Client: This site on a DUF2783 domain-containing protein from Pseudomonadota mixes exposed loop backbone with helices bearing both greasy and charged side chains. How does an antibody Fv satisfy all of that at once?

The target: MSTLILTPNIPNGDDFYEKLLNAHEGLSKEQSDALNARLILVLSNHIGDMNILEQALDAAKTAGQAS

The starting Fv: VH: EVHLVESGGALVKPGGSLKLSCAASGFKFRHTSRSWVRQTPDKRLEWVATIGGGDGDQYYPDSVKGQFTISRDNAKNTLYLQMSSLKSEDTAMYYCSIMYLFVLIYWGQGTSVTVSS VL: DVLMTQTPLSLPVSLGDQASISCKSSQSLLKSKRYNFLEWYLQKPGQSPKLLVYKILFRFSGVPDRFSGSGSGTDFTLKISRVEAEDLGTYYCFQYFGSNPAFGGGTKLEIK

Backbone model:
Amino acid sequence: MSTLILTPNIPNGDDFYEKLLNAHEGLSKEQSDALNARLILVLSNHIGDMNILEQALDAAKTAGQAS
Amino acid sequence: EVHLVESGGALVKPGGSLKLSCAASGFKFRHTSRSWVRQTPDKRLEWVATIGGGDGDQYYPDSVKGQFTISRDNAKNTLYLQMSSLKSEDTAMYYCSIMYLFVLIYWGQGTSVTVSS
Amino acid sequence: DVLMTQTPLSLPVSLGDQASISCKSSQSLLKSKRYNFLEWYLQKPGQSPKLLVYKILFRFSGVPDRFSGSGSGTDFTLKISRVEAEDLGTYYCFQYFGSNPAFGGGTKLEIK
């Protein structure tokens, strides 16, 4: 797939998000930032598609603006 | 296109019961979290129930706990709100909503409940 | 319980004005020192509420870029850079946080 999906795409997304929040429980800000940085790389490696990854970077750069 | 249609709103007497329905279509996932939110005549919005997508856990504010029951029929992609022991303060427009990543991303048009003698 | 306080309750504007709406929470919405949980909704006259901004600063699909959210912790702001007629209605902030999701009391954006 060469087009980034920006619409809901996680079947039990609320369960995932709760697990993500729980993974941060008890961490300092620095530890929390490190967790997120590693998670980004783990997920990006799993995606493995430069077109999608580049589109994701573009979307993240324009956060708070119209995509 | 995501479409949510609430139904079952009515005029009921205090102490009465009512069951609301919400039919959903067009959303990719049938098993995601769903919520009911009501808007009282003064235009304030109040969350009144959520059913989780995973284990189907049910959540309510203290104001309606024991009075309202949220449920779902996944085969019909339909959400329900069973209301009992209705009081005048339950008078409101009742909206259903799809919750995704703890955000109420889509809302229906609402169904009106009036509790009056 | 987390209380959400919006100001002003009514905001009269002329078309083309900049508008700013405040939402304050009684507790920090910064979960796990990283994640803020605040949404903005617009209810146009005769319609149901619609998602406008989620997670403080992200516009939902189809929302014009004249809308911007900001803030953190307990203090949050929604700004409209040039008010258009389609922006009129009542704005609500919302948080889903633990066992007590809550809306602000609303801010009515209306013509002077």

Consultant: It has to cover nonpolar surface while giving any buried polar groups a partner. All structures and outcomes here are computed, and none is confirmed by experiment. Numbering runs sequentially along each chain, rather than by an antibody scheme. Binder residues are marked heavy or light, and the rest are the target's. Each variant is compared with the reference, the best design so far.

Client: Light Lys33 grazes Leu27, Ser28 and Lys29. Light Tyr35 rests on Leu20, Leu21 and His24 and hydrogen bonds to His24 and Asn36. What's light K33N + light Y35F likely to do to binding?

Consultant: Likely diminish it. Light Asn33 finds no steady partner, and light Phe35 keeps the packing without the hydrogen bonds. The missing hydroxyl is a plausible cause, though neither substitution is isolated.

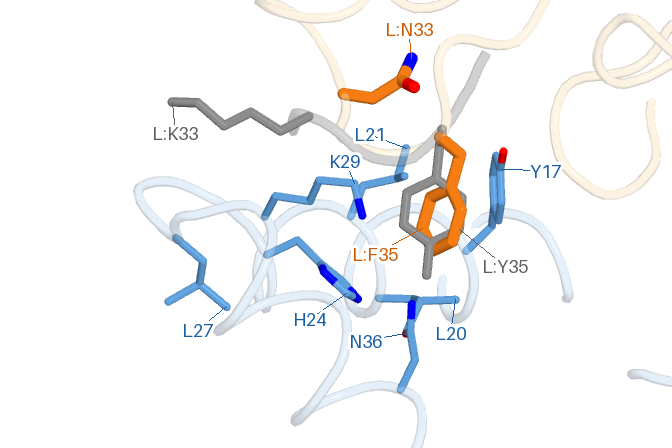
Light K33N + light Y35F near target Leu21, His24 and Asn36, with old side chains gray, new ones orange and target residues blue. Throughout, dashed lines are the polar contacts of just the one model drawn; the discussion ignores those that don't recur across predictions.

Client: Heavy Phe29 lies along the loop from Pro8 to Pro11, and light Lys55 leans on Tyr17. How would heavy F29S + light K55W change engagement with the target?

Consultant: It greatly weakens predicted engagement, leaving no reliable pose. Serine probably covers too little of the loop, and tryptophan may crowd Tyr17.

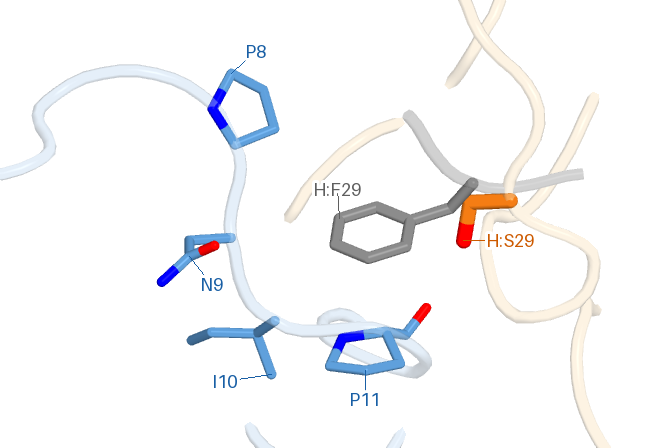
Heavy F29S laid onto the reference pose, beside target Pro8 to Pro11.

Client: Heavy Thr32 only brushes Pro11, as light Leu57 does Ala63. Can you tell me whether heavy T32I + light L57Y improves or worsens binding?

Consultant: The prediction is that it worsens it. The binder's placement becomes uncertain, and such faint original contacts don't explain why.

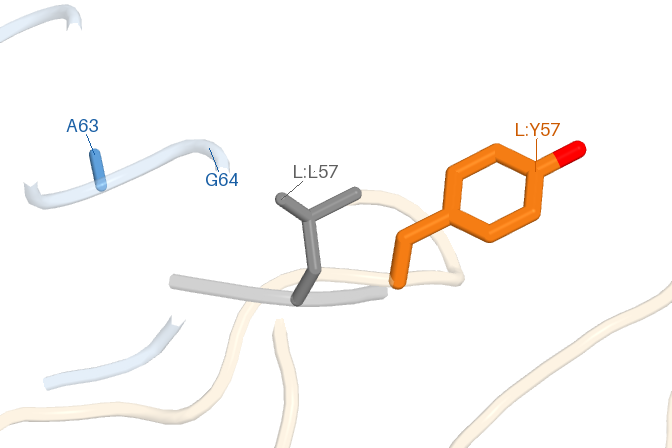
Light L57Y near target Ala63 and Gly64.

Client: Heavy Phe29 covers the loop, while heavy Phe102 sits against Asp14, Tyr17 and Glu18, its backbone hydrogen bonded to Asp14. Gain, loss or no change from heavy F29W + heavy F102N?

Consultant: A large predicted loss, with no trustworthy pose. Tryptophan may fit the loop poorly, and asparagine lacks a broad face to lay on the helix.

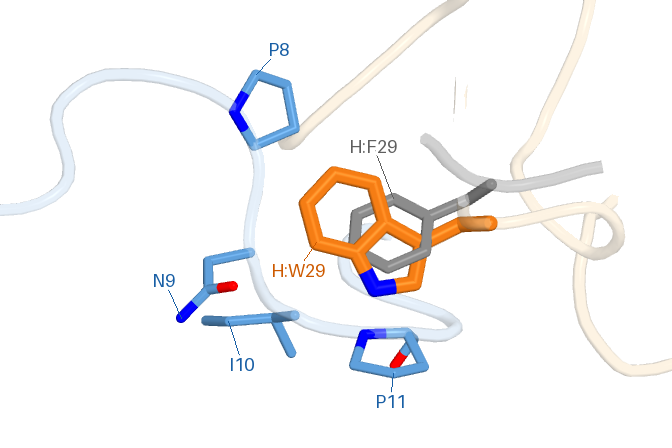
Heavy F29W beside target Pro8 to Pro11.

Client: Heavy Tyr100 packs against Pro8 and Ile10 and hydrogen bonds to the backbone of Asn9 and Ile10. Light Phe37 touches Tyr17 and Leu21. Does heavy Y100F + light F37Y bring stronger binding than the reference?

Consultant: No, modelled binding weakens sharply, and no dependable pose emerges. Removing one hydroxyl may strand the loop's polar backbone, while adding the other may disturb a greasy contact.

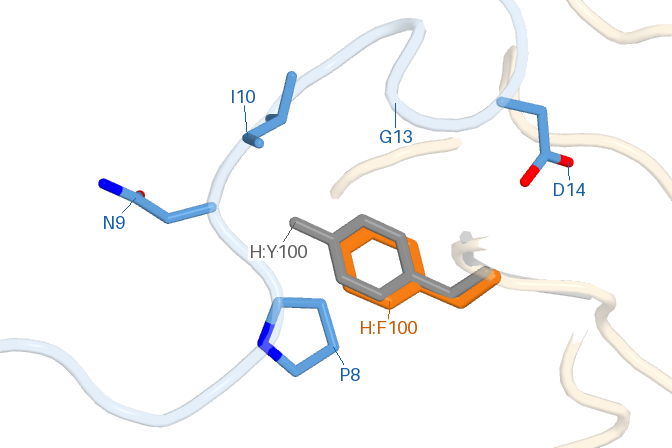
Heavy Y100F laid onto the reference pose, near target Pro8, Asn9 and Ile10.

Client: Heavy Phe102 spans Asp14, Tyr17 and Glu18, and light Leu57 skims Ala63. What's heavy F102S + light L57H likely to do to binding?

Consultant: Likely reduce it. In a shifted pose, light His57 touches Ala63 and Ala66 and hydrogen bonds to the Ala63 backbone. Heavy Ser102 keeps the backbone bond and the Tyr17 contact but no longer packs against Asp14 or Glu18, and light Phe37 leaves Leu21. The lost coverage seems to outweigh the additions.

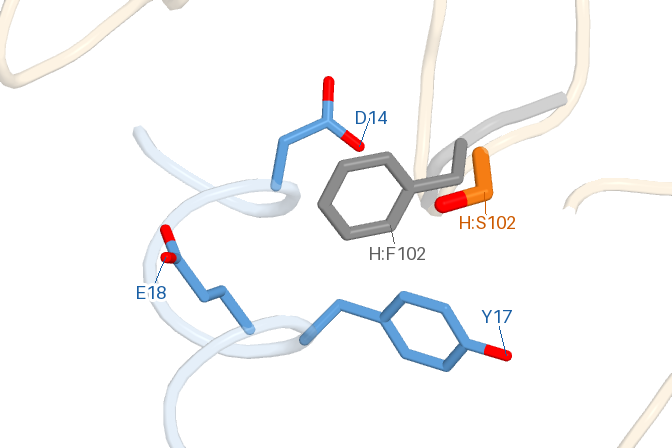
Heavy F102S beside target Asp14, Tyr17 and Glu18.

Client: Heavy Met99 hardly reaches Asp14, and heavy Phe29 lines the loop. How would heavy F29Y + heavy M99L change engagement?

Consultant: Predicted engagement falls steeply, and the pose is unresolved. The loop contact may not tolerate even an added hydroxyl, or branched leucine may reshape heavy CDR3.

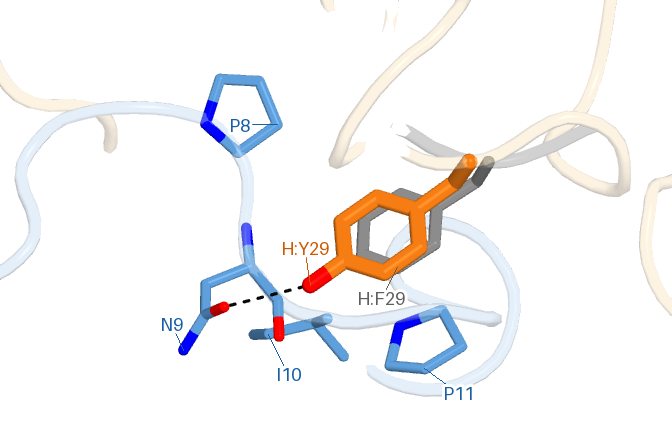
Heavy F29Y beside target Pro8 to Pro11.

Client: Heavy Gly52 has no steady contact, and light Lys33 grazes Leu27 to Lys29. Does heavy G52R + light K33N improve or worsen binding?

Consultant: It improves predicted binding, and this variant becomes the reference. The pose shifts, heavy Arg52 forms salt bridges with Asp15 and Glu18, and light Asn33 settles against His24. Pairing those acidic side chains is the likeliest explanation, though the light substitution may contribute.

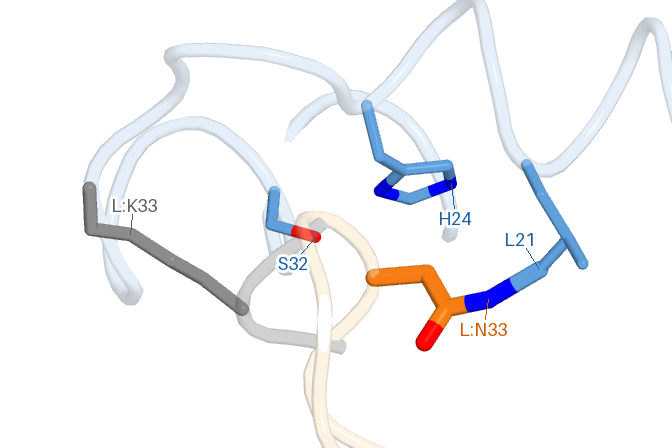
Light K33N near target Leu21, His24 and Ser32, with the old binder laid onto the new pose.

Client: Neither heavy Thr32 nor light Gly98 holds a steady contact now. Gain, loss or no change from heavy T32D + light G98R?

Consultant: Essentially no predicted change, so the reference stays. Heavy Asp32 hydrogen bonds to the Asn12 backbone and light Lys31 meets Leu21, but light Arg98 finds no partner. An exposed hydrogen bond may gain little over bonding to water.

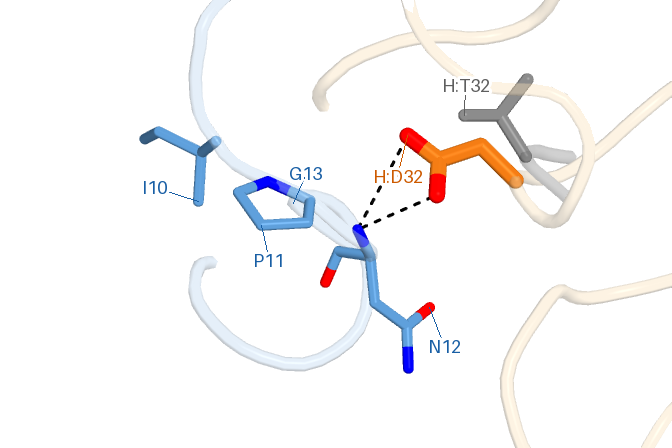
Heavy T32D near target Pro11, Asn12 and Gly13.

Client: Heavy Phe29 still covers Pro8 to Pro11, and light Asn33 touches His24. Does heavy F29R + light N33H bind more strongly than the reference?

Consultant: No, it is expected to bind more weakly. Light His33 reaches Leu21 as well as His24. Heavy Arg29 hydrogen bonds to Asn9 and the Pro8 backbone but packs only against Asn9, and heavy Lys28 loses its own bond to Asn9. Polar contacts seem a poor trade for a ring across the prolines.

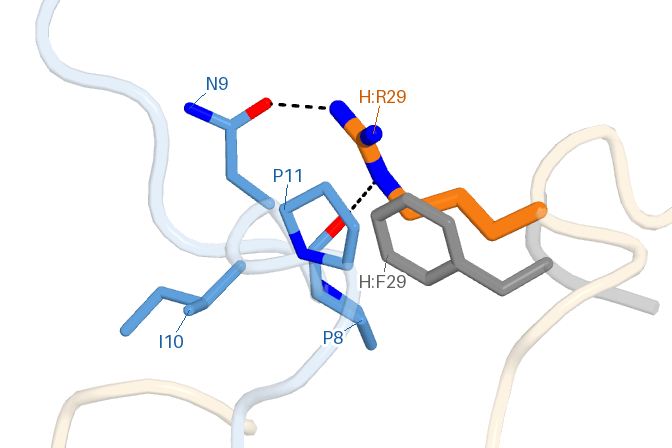
Heavy F29R beside target Pro8 to Pro11.

Client: Heavy Phe27 rests on Pro8, and heavy Phe102 on Asp14, Tyr17 and Glu18. What's heavy F27V + heavy F102K likely to do to binding?

Consultant: Likely diminish it severely. Heavy Val27 loses contact, and heavy Lys102 keeps just Tyr17 and the backbone bond to Asp14, forming no salt bridge. The pose shifts, bringing heavy Arg30 and heavy His31 to the loop while heavy Phe29 slips off Pro8 and Asn9. Losing aromatic coverage is the probable cost.

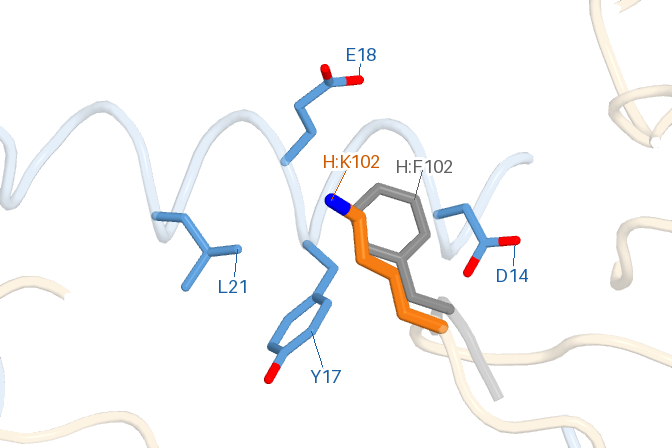
Heavy F102K beside target Asp14, Tyr17 and Glu18.

Client: Light Ser32 lightly touches the target's His24, Leu27 and Ser32, and light Arg34 lies against Lys29. How would light S32G + light R34I change engagement?

Consultant: Predicted engagement is about the same, and neither is kept. In a shifted pose, the light Gly32 backbone hydrogen bonds to target His24 and Ser32, and light Asn33 engages Leu27 and Lys29. Light Ile34 merely skims Asp33 and Asn36. The loop appears to exchange contacts without net benefit.

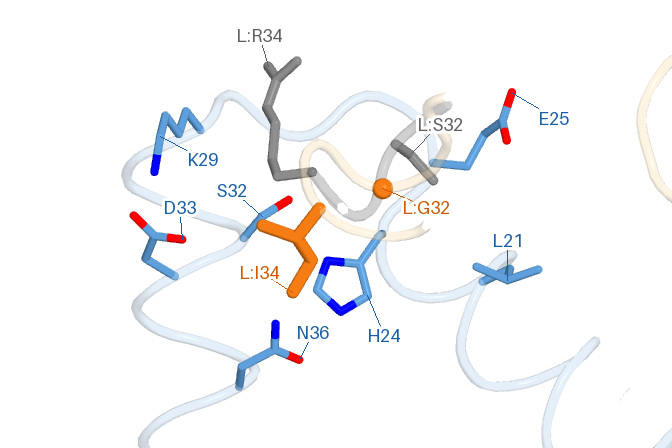
Light S32G + light R34I near target His24, Lys29, Ser32, Asp33 and Asn36.

Client: Heavy Ser33 hydrogen bonds to Asp14, and light Tyr35 now rests on Leu21. Does heavy S33D + light Y35L improve or worsen binding?

Consultant: It worsens it greatly in the prediction, with no credible pose. Aspartate would put like charge beside Asp14, and leucine offers neither ring nor hydroxyl. Either could be responsible.

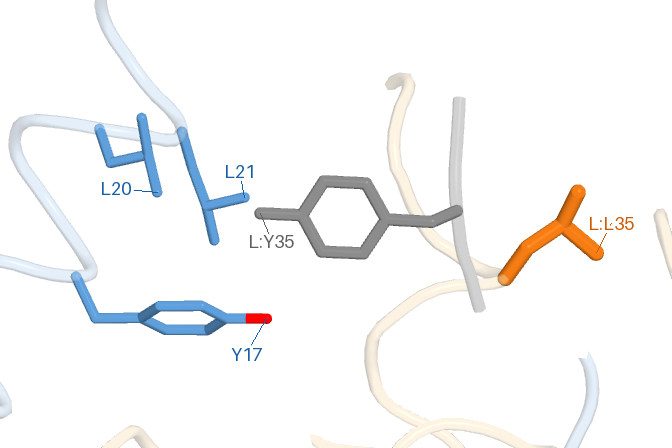
Light Y35L laid onto the reference pose, near target Tyr17, Leu20 and Leu21.

Client: Heavy Tyr100 packs and hydrogen bonds along Pro8 to Ile10, while light Leu57 now brushes Leu6. Gain, loss or no change from heavy Y100R + light L57I?

Consultant: A large computed loss, without a settled pose. Arginine can donate hydrogen bonds, but probably cannot reproduce tyrosine's rigid fit.

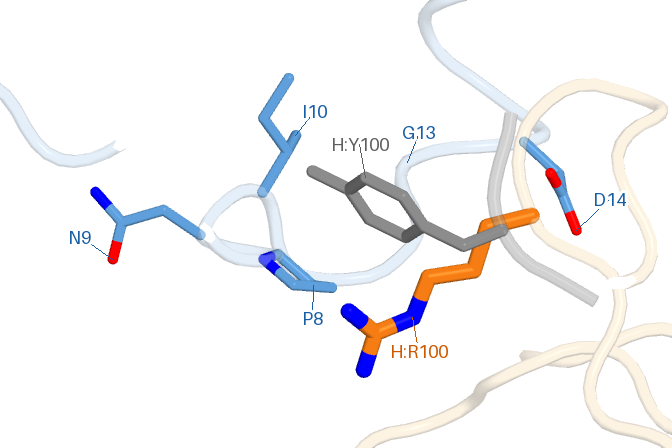
Heavy Y100R laid onto the reference pose, near target Pro8, Asn9 and Ile10.

Client: Heavy Tyr100 meets the loop, and heavy Phe102 the helix at Asp14, Tyr17 and Glu18. Does heavy Y100T + heavy F102K strengthen binding over the reference?

Consultant: No, predicted binding is far weaker and the placement unreliable. Both rings are gone, and threonine's hydroxyl is presumably too close to the main chain to reach the loop.

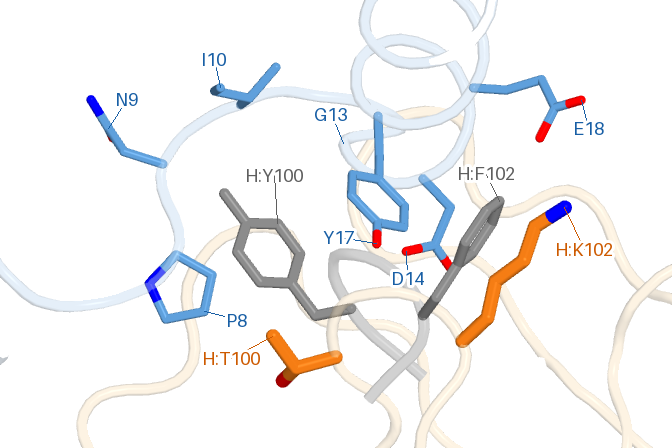
Heavy Y100T + heavy F102K near target Pro8, Ile10, Asp14, Tyr17 and Glu18.

Client: With heavy Phe102 on that helix and light Tyr35 on Leu21, what's heavy F102N + light Y35W likely to do to binding?

Consultant: Likely weaken it a great deal. Heavy Asn102 retains only Tyr17 and the backbone bond to Asp14, while light Trp35 leaves Leu21 and just grazes Asn36. Heavy Arg52 and light Lys55 add hydrogen bonds, which apparently cannot replace the lost packing.

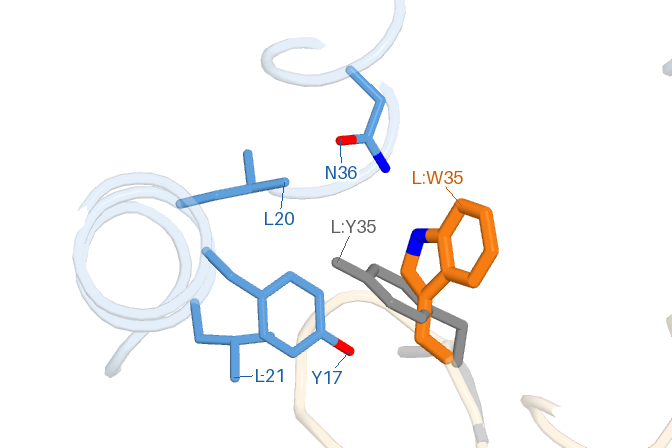
Light Y35W near target Tyr17, Leu20, Leu21 and Asn36.

Client: Heavy Thr32 has no steady partner, and light Arg34 lies against Lys29. How would heavy T32D + light R34V change engagement?

Consultant: It strengthens predicted engagement, so both enter the reference. Heavy Asp32 again hydrogen bonds to the Asn12 backbone. Light Val34 keeps the Lys29 contact, and light Asn33 gains packing there and a bond to the Leu27 backbone. Removing positive charge beside Lys29 may help, but isoleucine there and heavy T32D were each neutral in other pairings, so neither substitution earns sole credit.

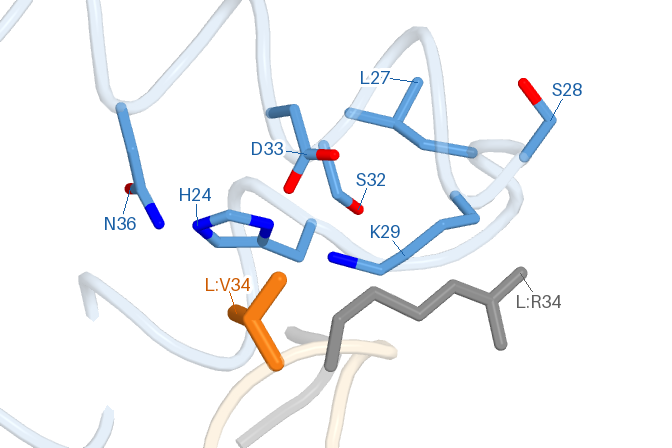
Light R34V near target Leu27, Lys29 and Asp33.

Client: Heavy Tyr100 contacts Pro8 to Ile10, and light Lys55 leans on Tyr17. Does heavy Y100W + light K55W improve or worsen binding?

Consultant: It is predicted to worsen it badly, and no convincing pose appears. The bulkier rings may not fit, and tryptophan cannot place a hydrogen bond donor where tyrosine does.

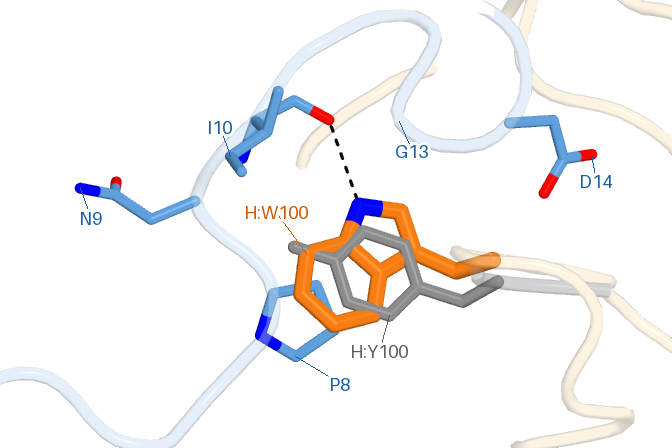
Heavy Y100W near target Pro8, Asn9 and Ile10.

Client: Which design comes out best?

Consultant: The one carrying heavy T32D + heavy G52R + light K33N + light R34V. Its modelled interface is confident, and its predicted binding is far better than the start's.

Its sequence: VH: EVHLVESGGALVKPGGSLKLSCAASGFKFRHDSRSWVRQTPDKRLEWVATIRGGDGDQYYPDSVKGQFTISRDNAKNTLYLQMSSLKSEDTAMYYCSIMYLFVLIYWGQGTSVTVSS VL: DVLMTQTPLSLPVSLGDQASISCKSSQSLLKSNVYNFLEWYLQKPGQSPKLLVYKILFRFSGVPDRFSGSGSGTDFTLKISRVEAEDLGTYYCFQYFGSNPAFGGGTKLEIK

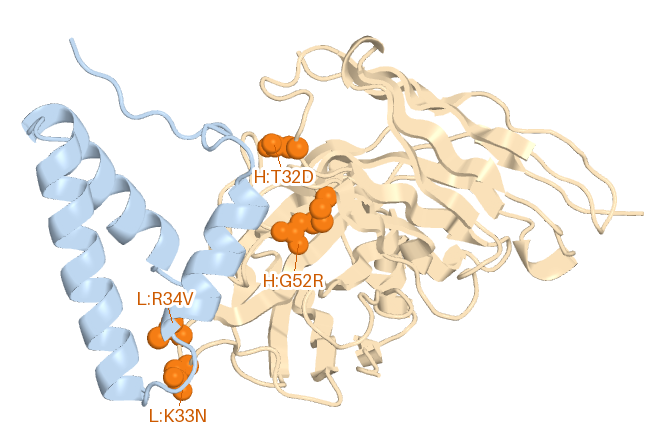
The whole final complex, with the target pale blue, the binder pale orange and side chains that differ from the start as orange spheres.

Client: So what does this target want from a binder?

Consultant: The predictions favor a conserved aromatic core: heavy Phe27 and heavy Phe29 over the loop from Pro8 to Pro11, heavy Tyr100 pairing with that loop's backbone, heavy Phe102 across Asp14, Tyr17 and Glu18, and light Tyr35 and light Phe37 around Tyr17 and Leu21.

Around that core they favor matched polarity: heavy Ser33 at Asp14, heavy Arg52 at Asp15 and Glu18, heavy Asp32 at the Asn12 backbone, and uncharged light Asn33 and light Val34 near Lys29.

They disfavor resizing the core rings, adding or removing their hydroxyls, trading their packing for polar contacts, and putting an acid beside Asp14. Since substitutions come in pairs, each single-position lesson remains an inference.